Researcher: The target is the OmpA-like domain of the Pseudomonas aeruginosa outer-membrane lipoprotein YfiB: EGWEFGMSSKVLFGNNLDRLNPDSRNTLTKIARALLAVDIDKVRLEGHTDNYGDEGYNQKLSERRAESVAAVFREAGMPAANIEVRGLGMSKPVADNKTRAGRSENRRVAIIVPAE

The starting antibody Fv, numbered sequentially along each chain, is: VH: QVQLVQSGAEVKKPGSSVKVSCKASGGTLRGYFIHWVRQAPGQGLEWMGIIELFFDETYYNQRFKGRVTITADESTSTAYMELSSLRSEDTAVYYCARHRFHGEDDPDDNVWGQGTLVTVSS VL: DIVMTQTPLSLSVTPGQPASISCRSSQSLLLNGVYNLLHWYLQKPGQSPQLLIYEASNRFSGVPDRFSGSGSGTDFTLKISRVEAEDVGVYYCMQVIQYLSTFGQGTKLEIK

This is the structural model for those sequences.
Amino acid sequence: EGWEFGMSSKVLFGNNLDRLNPDSRNTLTKIARALLAVDIDKVRLEGHTDNYGDEGYNQKLSERRAESVAAVFREAGMPAANIEVRGLGMSKPVADNKTRAGRSENRRVAIIVPAE
Amino acid sequence: QVQLVQSGAEVKKPGSSVKVSCKASGGTLRGYFIHWVRQAPGQGLEWMGIIELFFDETYYNQRFKGRVTITADESTSTAYMELSSLRSEDTAVYYCARHRFHGEDDPDDNVWGQGTLVTVSS
Amino acid sequence: DIVMTQTPLSLSVTPGQPASISCRSSQSLLLNGVYNLLHWYLQKPGQSPQLLIYEASNRFSGVPDRFSGSGSGTDFTLKISRVEAEDVGVYYCMQVIQYLSTFGQGTKLEIK
Repeated sequence: EGWEFGMSSKVLFGNNLDRLNPDSRNTLTKIARALLAVDIDKVRLEGHTDNYGDEGYNQKLSERRAESVAAVFREAGMPAANIEVRGLGMSKPVADNKTRAGRSENRRVAIIVPAE
Repeated sequence: QVQLVQSGAEVKKPGSSVKVSCKASGGTLRGYFIHWVRQAPGQGLEWMGIIELFFDETYYNQRFKGRVTITADESTSTAYMELSSLRSEDTAVYYCARHRFHGEDDPDDNVWGQGTLVTVSS
Repeated sequence: DIVMTQTPLSLSVTPGQPASISCRSSQSLLLNGVYNLLHWYLQKPGQSPQLLIYEASNRFSGVPDRFSGSGSGTDFTLKISRVEAEDVGVYYCMQVIQYLSTFGQGTKLEIK
């Protein structure tokens, strides 16, 4: 199934919707370069939200956030054809949406390195 | 401290249009929903419509039958509501209010403008 | 459209006494089994509406603790444990579960 690494939307974007902060861009660049250095040039990027708000809005926001991460990976040299972007909205929670902490964990972008 | 500052009172004739502005001072409209609500003299609150600037989506109360147009200019942090084909029953105070998408960690500050009186007089 | 019905439409209260305002919606306001998407506002004379209670039961910042909200689904209540002179005005409930938001008719609170 491969490796999966989730990054908090708060860490990546703060309150800026799909705009990455500079520290997060630097971290993502380093991740992409580390992957390329070991001949991993295929990833799937999944955006996720909590379950508050409009489902359609959350679906679109999650896709835009994954696209922002994808742009950094492309700039770092990963071939665009090898980067899959999905917005999953609120459909795949990893924590309990009934708590503030759980909602914060669900608001994330997952970086998935598929198994060979 | 974010404030929504609206344009001044207007007196209009039936059949004309009015455009009310709503400027965010000390903040931004990006990532917010901007509601427009009106209140006729001695009456309750009536929701008119909403704009969301990130995806450029608008939704309107069908009771206005396409007479309302809501727009925004992010560069000036200003939203606008235009009501056309004015009638005497459109005399009201018009409010803007902003609402945050809750999926962000910050609480909704629910800021309202001061209101704009529009008088339609024949 | 979701119809919001408030009762009573007018309320006259002796200072220091409790007050209770009911709001009923024509459809459930419960999102995903968790969030009751109903807000309460107070419009004091000559002022813009101000948020009192969000999501049925949460007091907005700076709102005195004599205000409380309760309810779920279709039936909601705003309570004032001890009415003060500054509480006069019109109270509105508003559903926000749909983009086409709607308000109740309002409840005018006066001091006897």

Modeller: All structures and binding outcomes here are computed predictions, not measurements.

Researcher: Would a design with VH R30W, F54H and D106G plus VL E55L lose grip on the target?

Modeller: Yes, its predicted grip loosens greatly. In the start, our reference, VH R30 forms a salt bridge with target D18, and VH F54 rests against target L17, D18 and R64. VH D106 and VL E55 hydrogen-bond to target N15 and Y52, respectively. The mutant cannot be placed reliably, so which change matters is unclear.

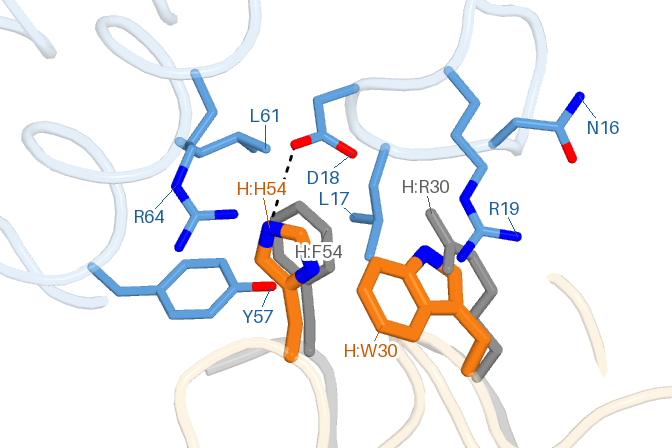
VH F54H and R30W near target L17, D18, R19 and R64, with old side chains gray, new ones orange and target residues blue. Only one of the repeated predictions is pictured each time, with dashes for its possible hydrogen bonds; a bond that most other predictions lack is treated as absent in the text.

Researcher: Estimate whether VH E52F and F101W with VL N32L and V34S improve, impair or maintain binding.

Modeller: They likely impair it severely, and no dependable pose is predicted. The mutations put at risk VH E52's contact with target Y57, VL N32's hydrogen bond to the target N51 backbone, and VL V34's contact with target K98.

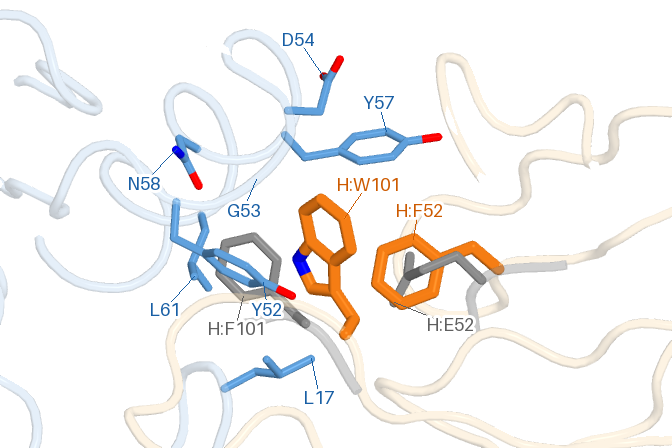
VH F101W and E52F near target Y52, G53 and Y57.

Researcher: Which way does affinity move with VH F101Y and H102M?

Modeller: Downward, in the prediction. Both originals only graze the target, whereas VH Y101 meets target G53, D54 and Y57, and VH M102 meets target L17, Y57 and L61. However, VH F33 leaves target Y57 and VH F55 leaves target R64, so the new packing may displace more useful packing.

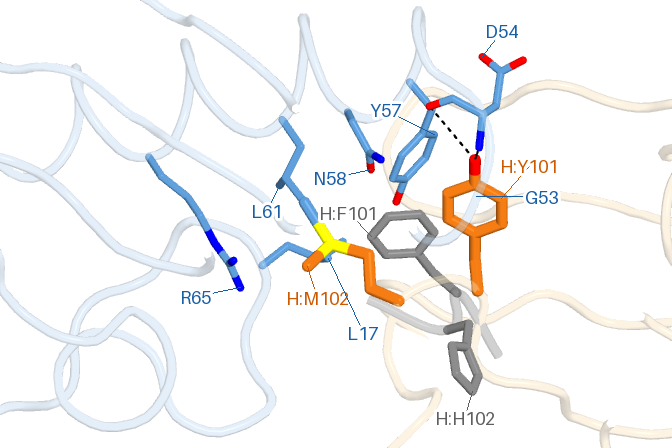
VH F101Y and H102M near target L17, D54, Y57 and L61.

Researcher: Do VH R30Y, F101Q, G103D and E104D enhance affinity over the reference?

Modeller: No, predicted affinity is diminished. VH Y30 and Q101 make hydrogen bonds, and the aspartates pair with target R107 and R103. VH E104's salt bridge to target R65 and VL V34's contact with target K98 disappear, but the contacts do not clearly explain the decline.

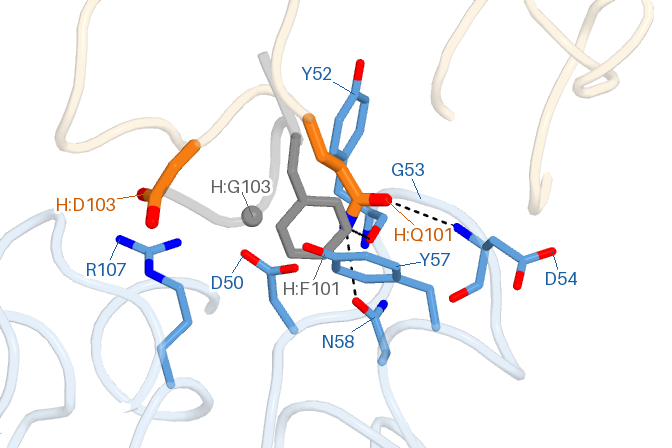
VH F101Q and G103D near target Y52, D54, N58 and R107.

Researcher: Do VH E57Q and D105W tend to improve or spoil binding?

Modeller: Seemingly neither, as modelled. VH 57 and 105 give up salt bridges to target K60 and R107, while the tryptophan settles against target Y52, perhaps compensating. The start remains the reference.

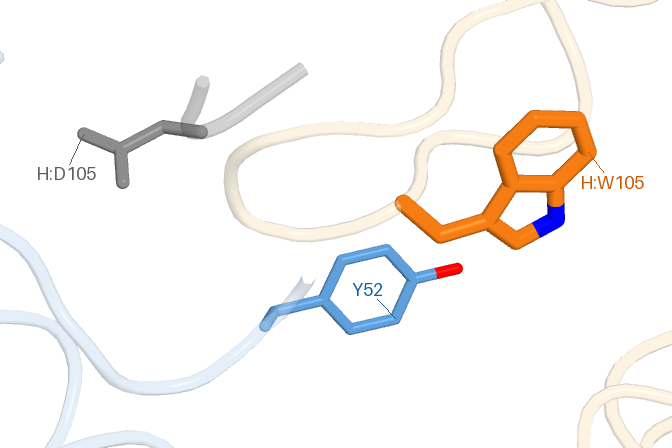
VH D105W near target Y52, with the old binder overlaid on the new pose.

Researcher: Would VH R30Y, G31D, F54I and G103E loosen the grip?

Modeller: No, the predicted grip tightens, and this becomes the reference. VH Y30 hydrogen-bonds to target D18 and removes a positive charge beside target R19. VH D31 bonds to the target L17 backbone, VH I54 keeps a hydrophobic contact with that leucine, and VH E103 pairs with target R65. Framework VH E74 also gains a salt bridge to target R19. Better charge matching may contribute, but no mutation is isolated.

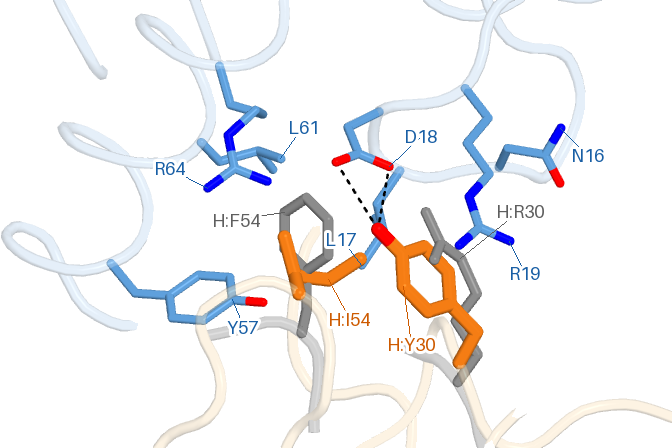
VH F54I and R30Y near target L17, D18, R19 and R64.

Researcher: What is your estimate for VH E104G with VL L37M?

Modeller: Binding is expected to hold steady, and neither is kept. VH E104 hardly engages the target in this reference, and glycine adds a backbone hydrogen bond to target D50. VL M37 covers target Y52 as leucine does.

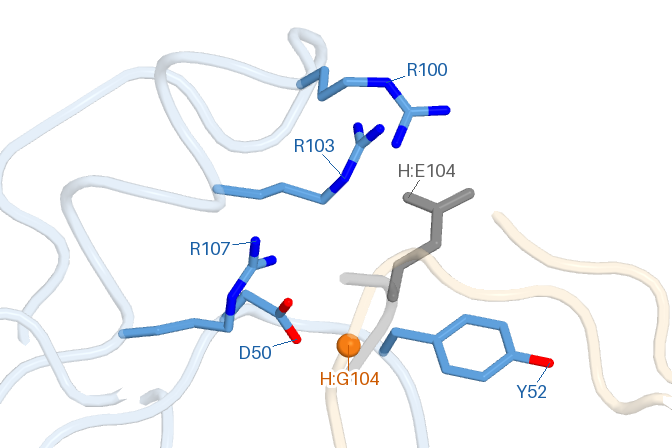
VH E104G near target D50, Y52 and R107.

Researcher: Where does affinity go with VH F33V and VL Y99L?

Modeller: Steeply downward, by prediction. VH F33 lies against target Y57 and VL Y99 against target D54, and neither smaller replacement holds a contact. Lost reach is plausible, though both contacts also vanish without penalty in the VH E57Q/D105W design.

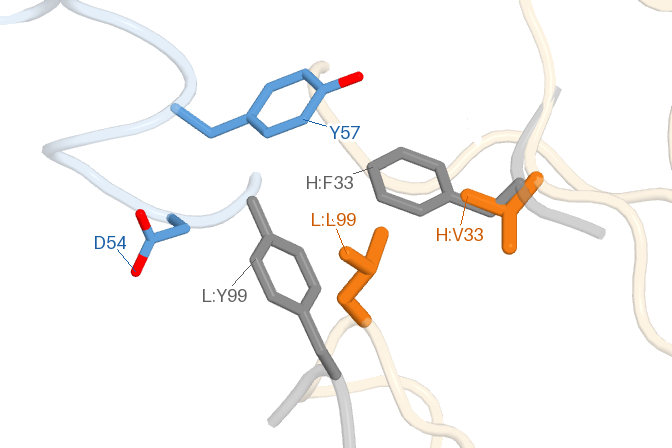
VL Y99L and VH F33V near target D54 and Y57.

Researcher: Does VH H102Q with VL Y99Q show enhanced affinity?

Modeller: No, computed affinity is diminished. VH Q102 engages target Y52 more than histidine does, but VL Q99 only brushes target D54, and VH Y30 loses packing against target D18 and R19. A ring at VL 99 may matter.

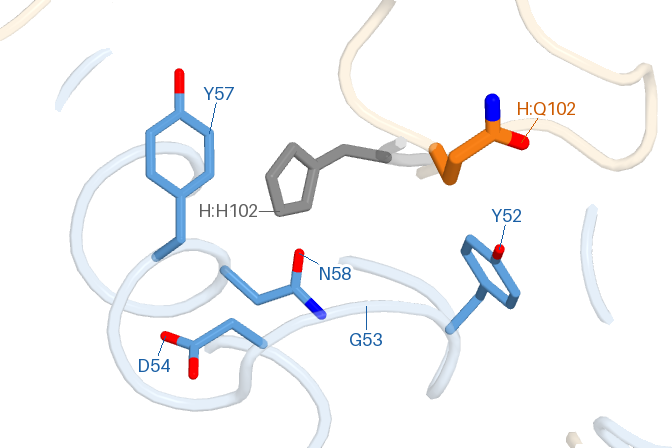
VH H102Q near target Y52 and N58.

Researcher: Would VH Y30E, E57Y and E103D with VL Y99N improve or spoil binding?

Modeller: They are predicted to spoil it badly, leaving no trustworthy pose. VH E30 could repel target D18, VH Y57 cannot keep the salt bridge to target K60, and VL 99 loses its ring, but these remain possible causes only.

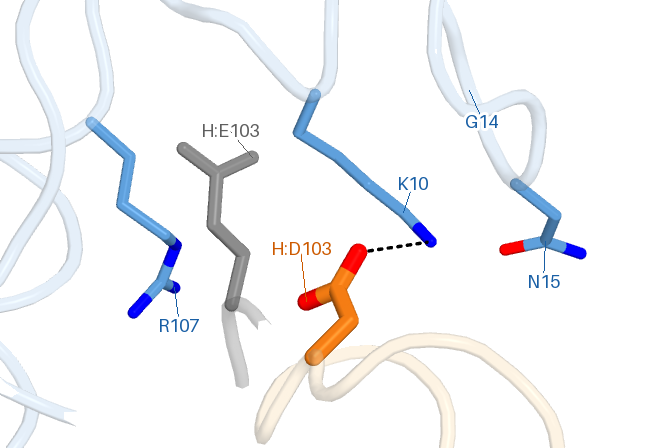
VH E103D near target K10, N15 and R107, with the old binder overlaid on the new pose.

Researcher: Would VH F101Y with VL Y35F lose grip?

Modeller: No, the modelled grip stays about the same, so the reference stands. VH 101 still only skims the target. VL F35 loses the hydrogen bond to target N51 but stays against target N51, Y52 and R103, suggesting that the ring matters more than the hydroxyl.

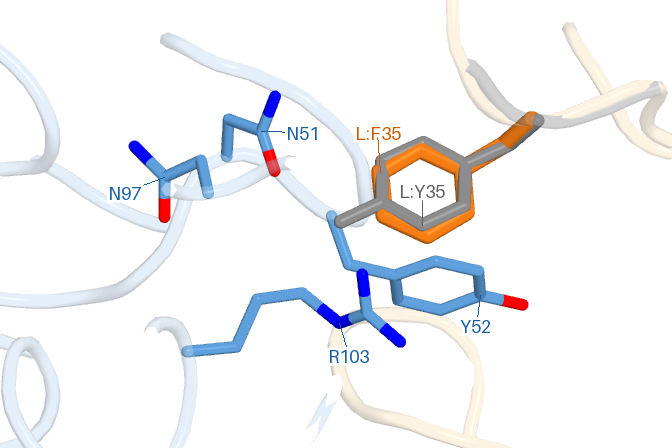
VL Y35F near target N51, Y52 and R103.

Researcher: Estimate the effect of VH E52I with VL Y99F.

Modeller: Predicted binding improves, and both enter the reference. VH I52 gives up a hydrogen bond to target Y57 but still lies against it, VL F99 retains contact with target D54, and VH D105 gains a salt bridge to target R100. Shedding polar groups may make this patch less costly to bury.

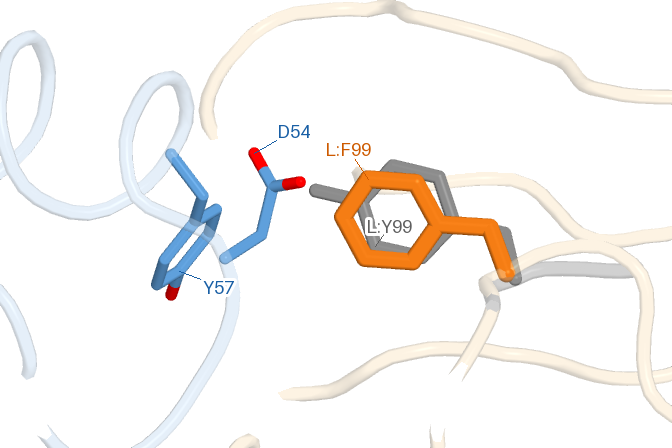
VL Y99F near target D54 and Y57.

Researcher: Which direction does affinity take with VH F55V and E103Q?

Modeller: Downward, as computed. VH F55 spans target Y57, K60, L61 and R64 along a helix, while valine reaches only Y57 and K60 there. Neutral VH Q103 also forfeits the salt bridge to target R65, so either mutation could be responsible.

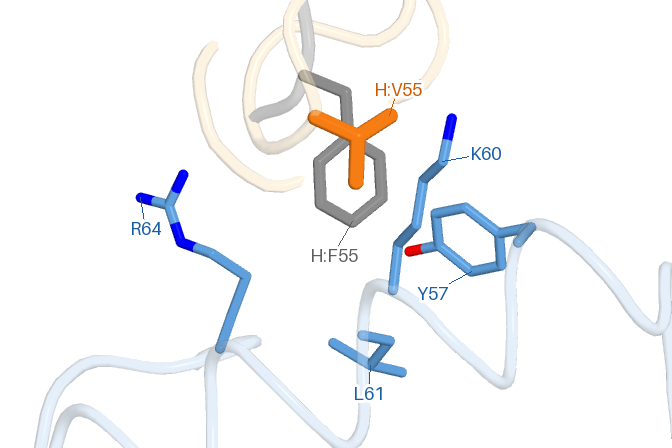
VH F55V near target Y57, K60, L61 and R64.

Researcher: Do VH R100G and F101Q enhance affinity?

Modeller: Yes, predicted affinity is slightly enhanced, and both carry forward. Glycine abandons the arginine's contacts with target N15. VH Q101 trades contact with target Y52 for target L17 and adds a hydrogen bond to target Y57. Glycine's flexibility may help the loop resettle.

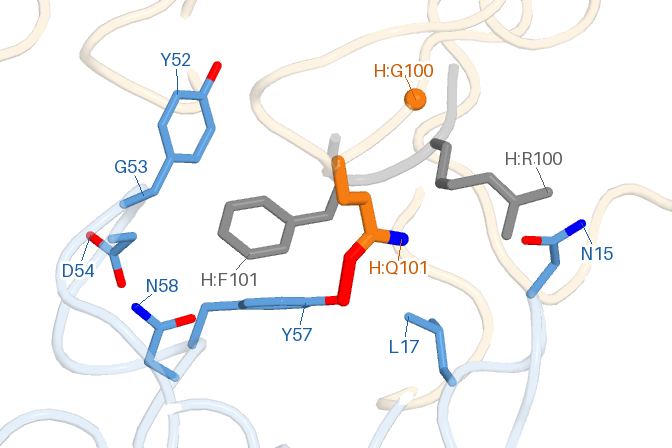
VH F101Q and R100G near target N15, L17, Y52 and Y57.

Researcher: Does VH F55Q with VL N32I tend to help or spoil binding?

Modeller: It is expected to spoil it severely, and no reliable pose emerges. Glutamine removes the ring lying along the target helix, and isoleucine lacks the amide that can bond to the target N51 backbone. Their effects cannot be separated.

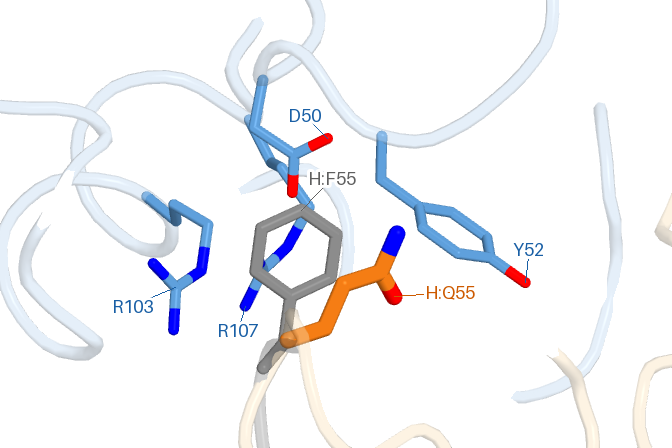
VH F55Q with target D50, Y52, R103 and R107, the old binder overlaid on the new pose.

Researcher: Would VH Y30R and E103L weaken the grip?

Modeller: No, the predicted grip is comparable, and the reference stays. VH R30 pairs with target D18 but sits near the like charges of target R19 and R64. VH L103 loses the salt bridges that glutamate now makes to target R103 and R107. New contacts between VH Q101 and target Y52 may compensate.

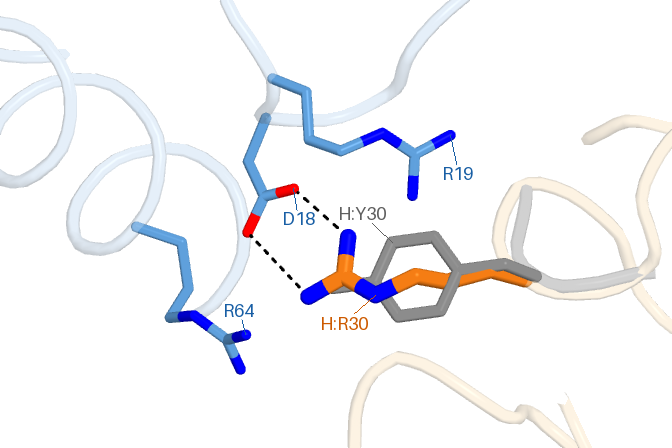
VH Y30R near target D18, R19 and R64.

Researcher: Which design is best overall?

Modeller: The one carrying VH R30Y, G31D, E52I, F54I, R100G, F101Q and G103E with VL Y99F. It is predicted to bind far better than the start, with a confidently modelled interface: VH: QVQLVQSGAEVKKPGSSVKVSCKASGGTLYDYFIHWVRQAPGQGLEWMGIIILIFDETYYNQRFKGRVTITADESTSTAYMELSSLRSEDTAVYYCARHGQHEEDDPDDNVWGQGTLVTVSS VL: DIVMTQTPLSLSVTPGQPASISCRSSQSLLLNGVYNLLHWYLQKPGQSPQLLIYEASNRFSGVPDRFSGSGSGTDFTLKISRVEAEDVGVYYCMQVIQFLSTFGQGTKLEIK

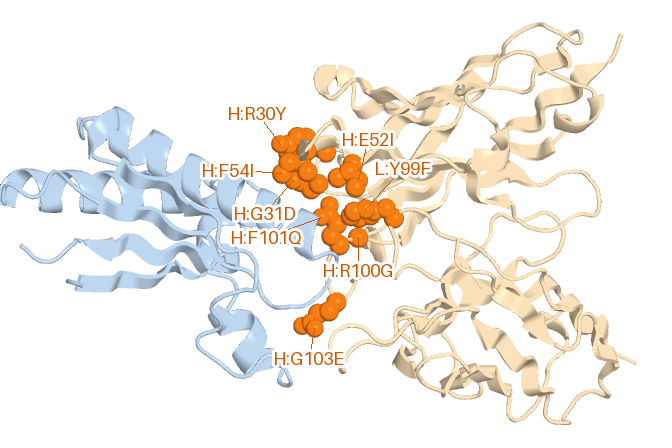
The final complex, with the target pale blue, the binder pale orange and side chains that differ from the start as orange spheres.

Researcher: What does this target want from a binder?

Modeller: The predictions favor hydrophobic cover around target Y57, with rings at VH 33, VH 55 and VL 99 and isoleucine at VH 52, plus a hydrogen bond from VH Q101. Around target N51 and Y52, they favor a ring at VL 35, a hydrophobic residue at VL 37, and hydrogen bonds from VL N32 and E55. VH Y30, D31 and I54 suit the target loop from N16 to R19. Acidic VH 57, 74, 103 and 104 meet basic target residues, though several of these salt bridges appear replaceable.

The predictions disfavor designs that shrink the rings at VH 33, VH 55 or VL 99, or make VL 32 hydrophobic. Because the mutations come in groups, each of these preferences is an inference.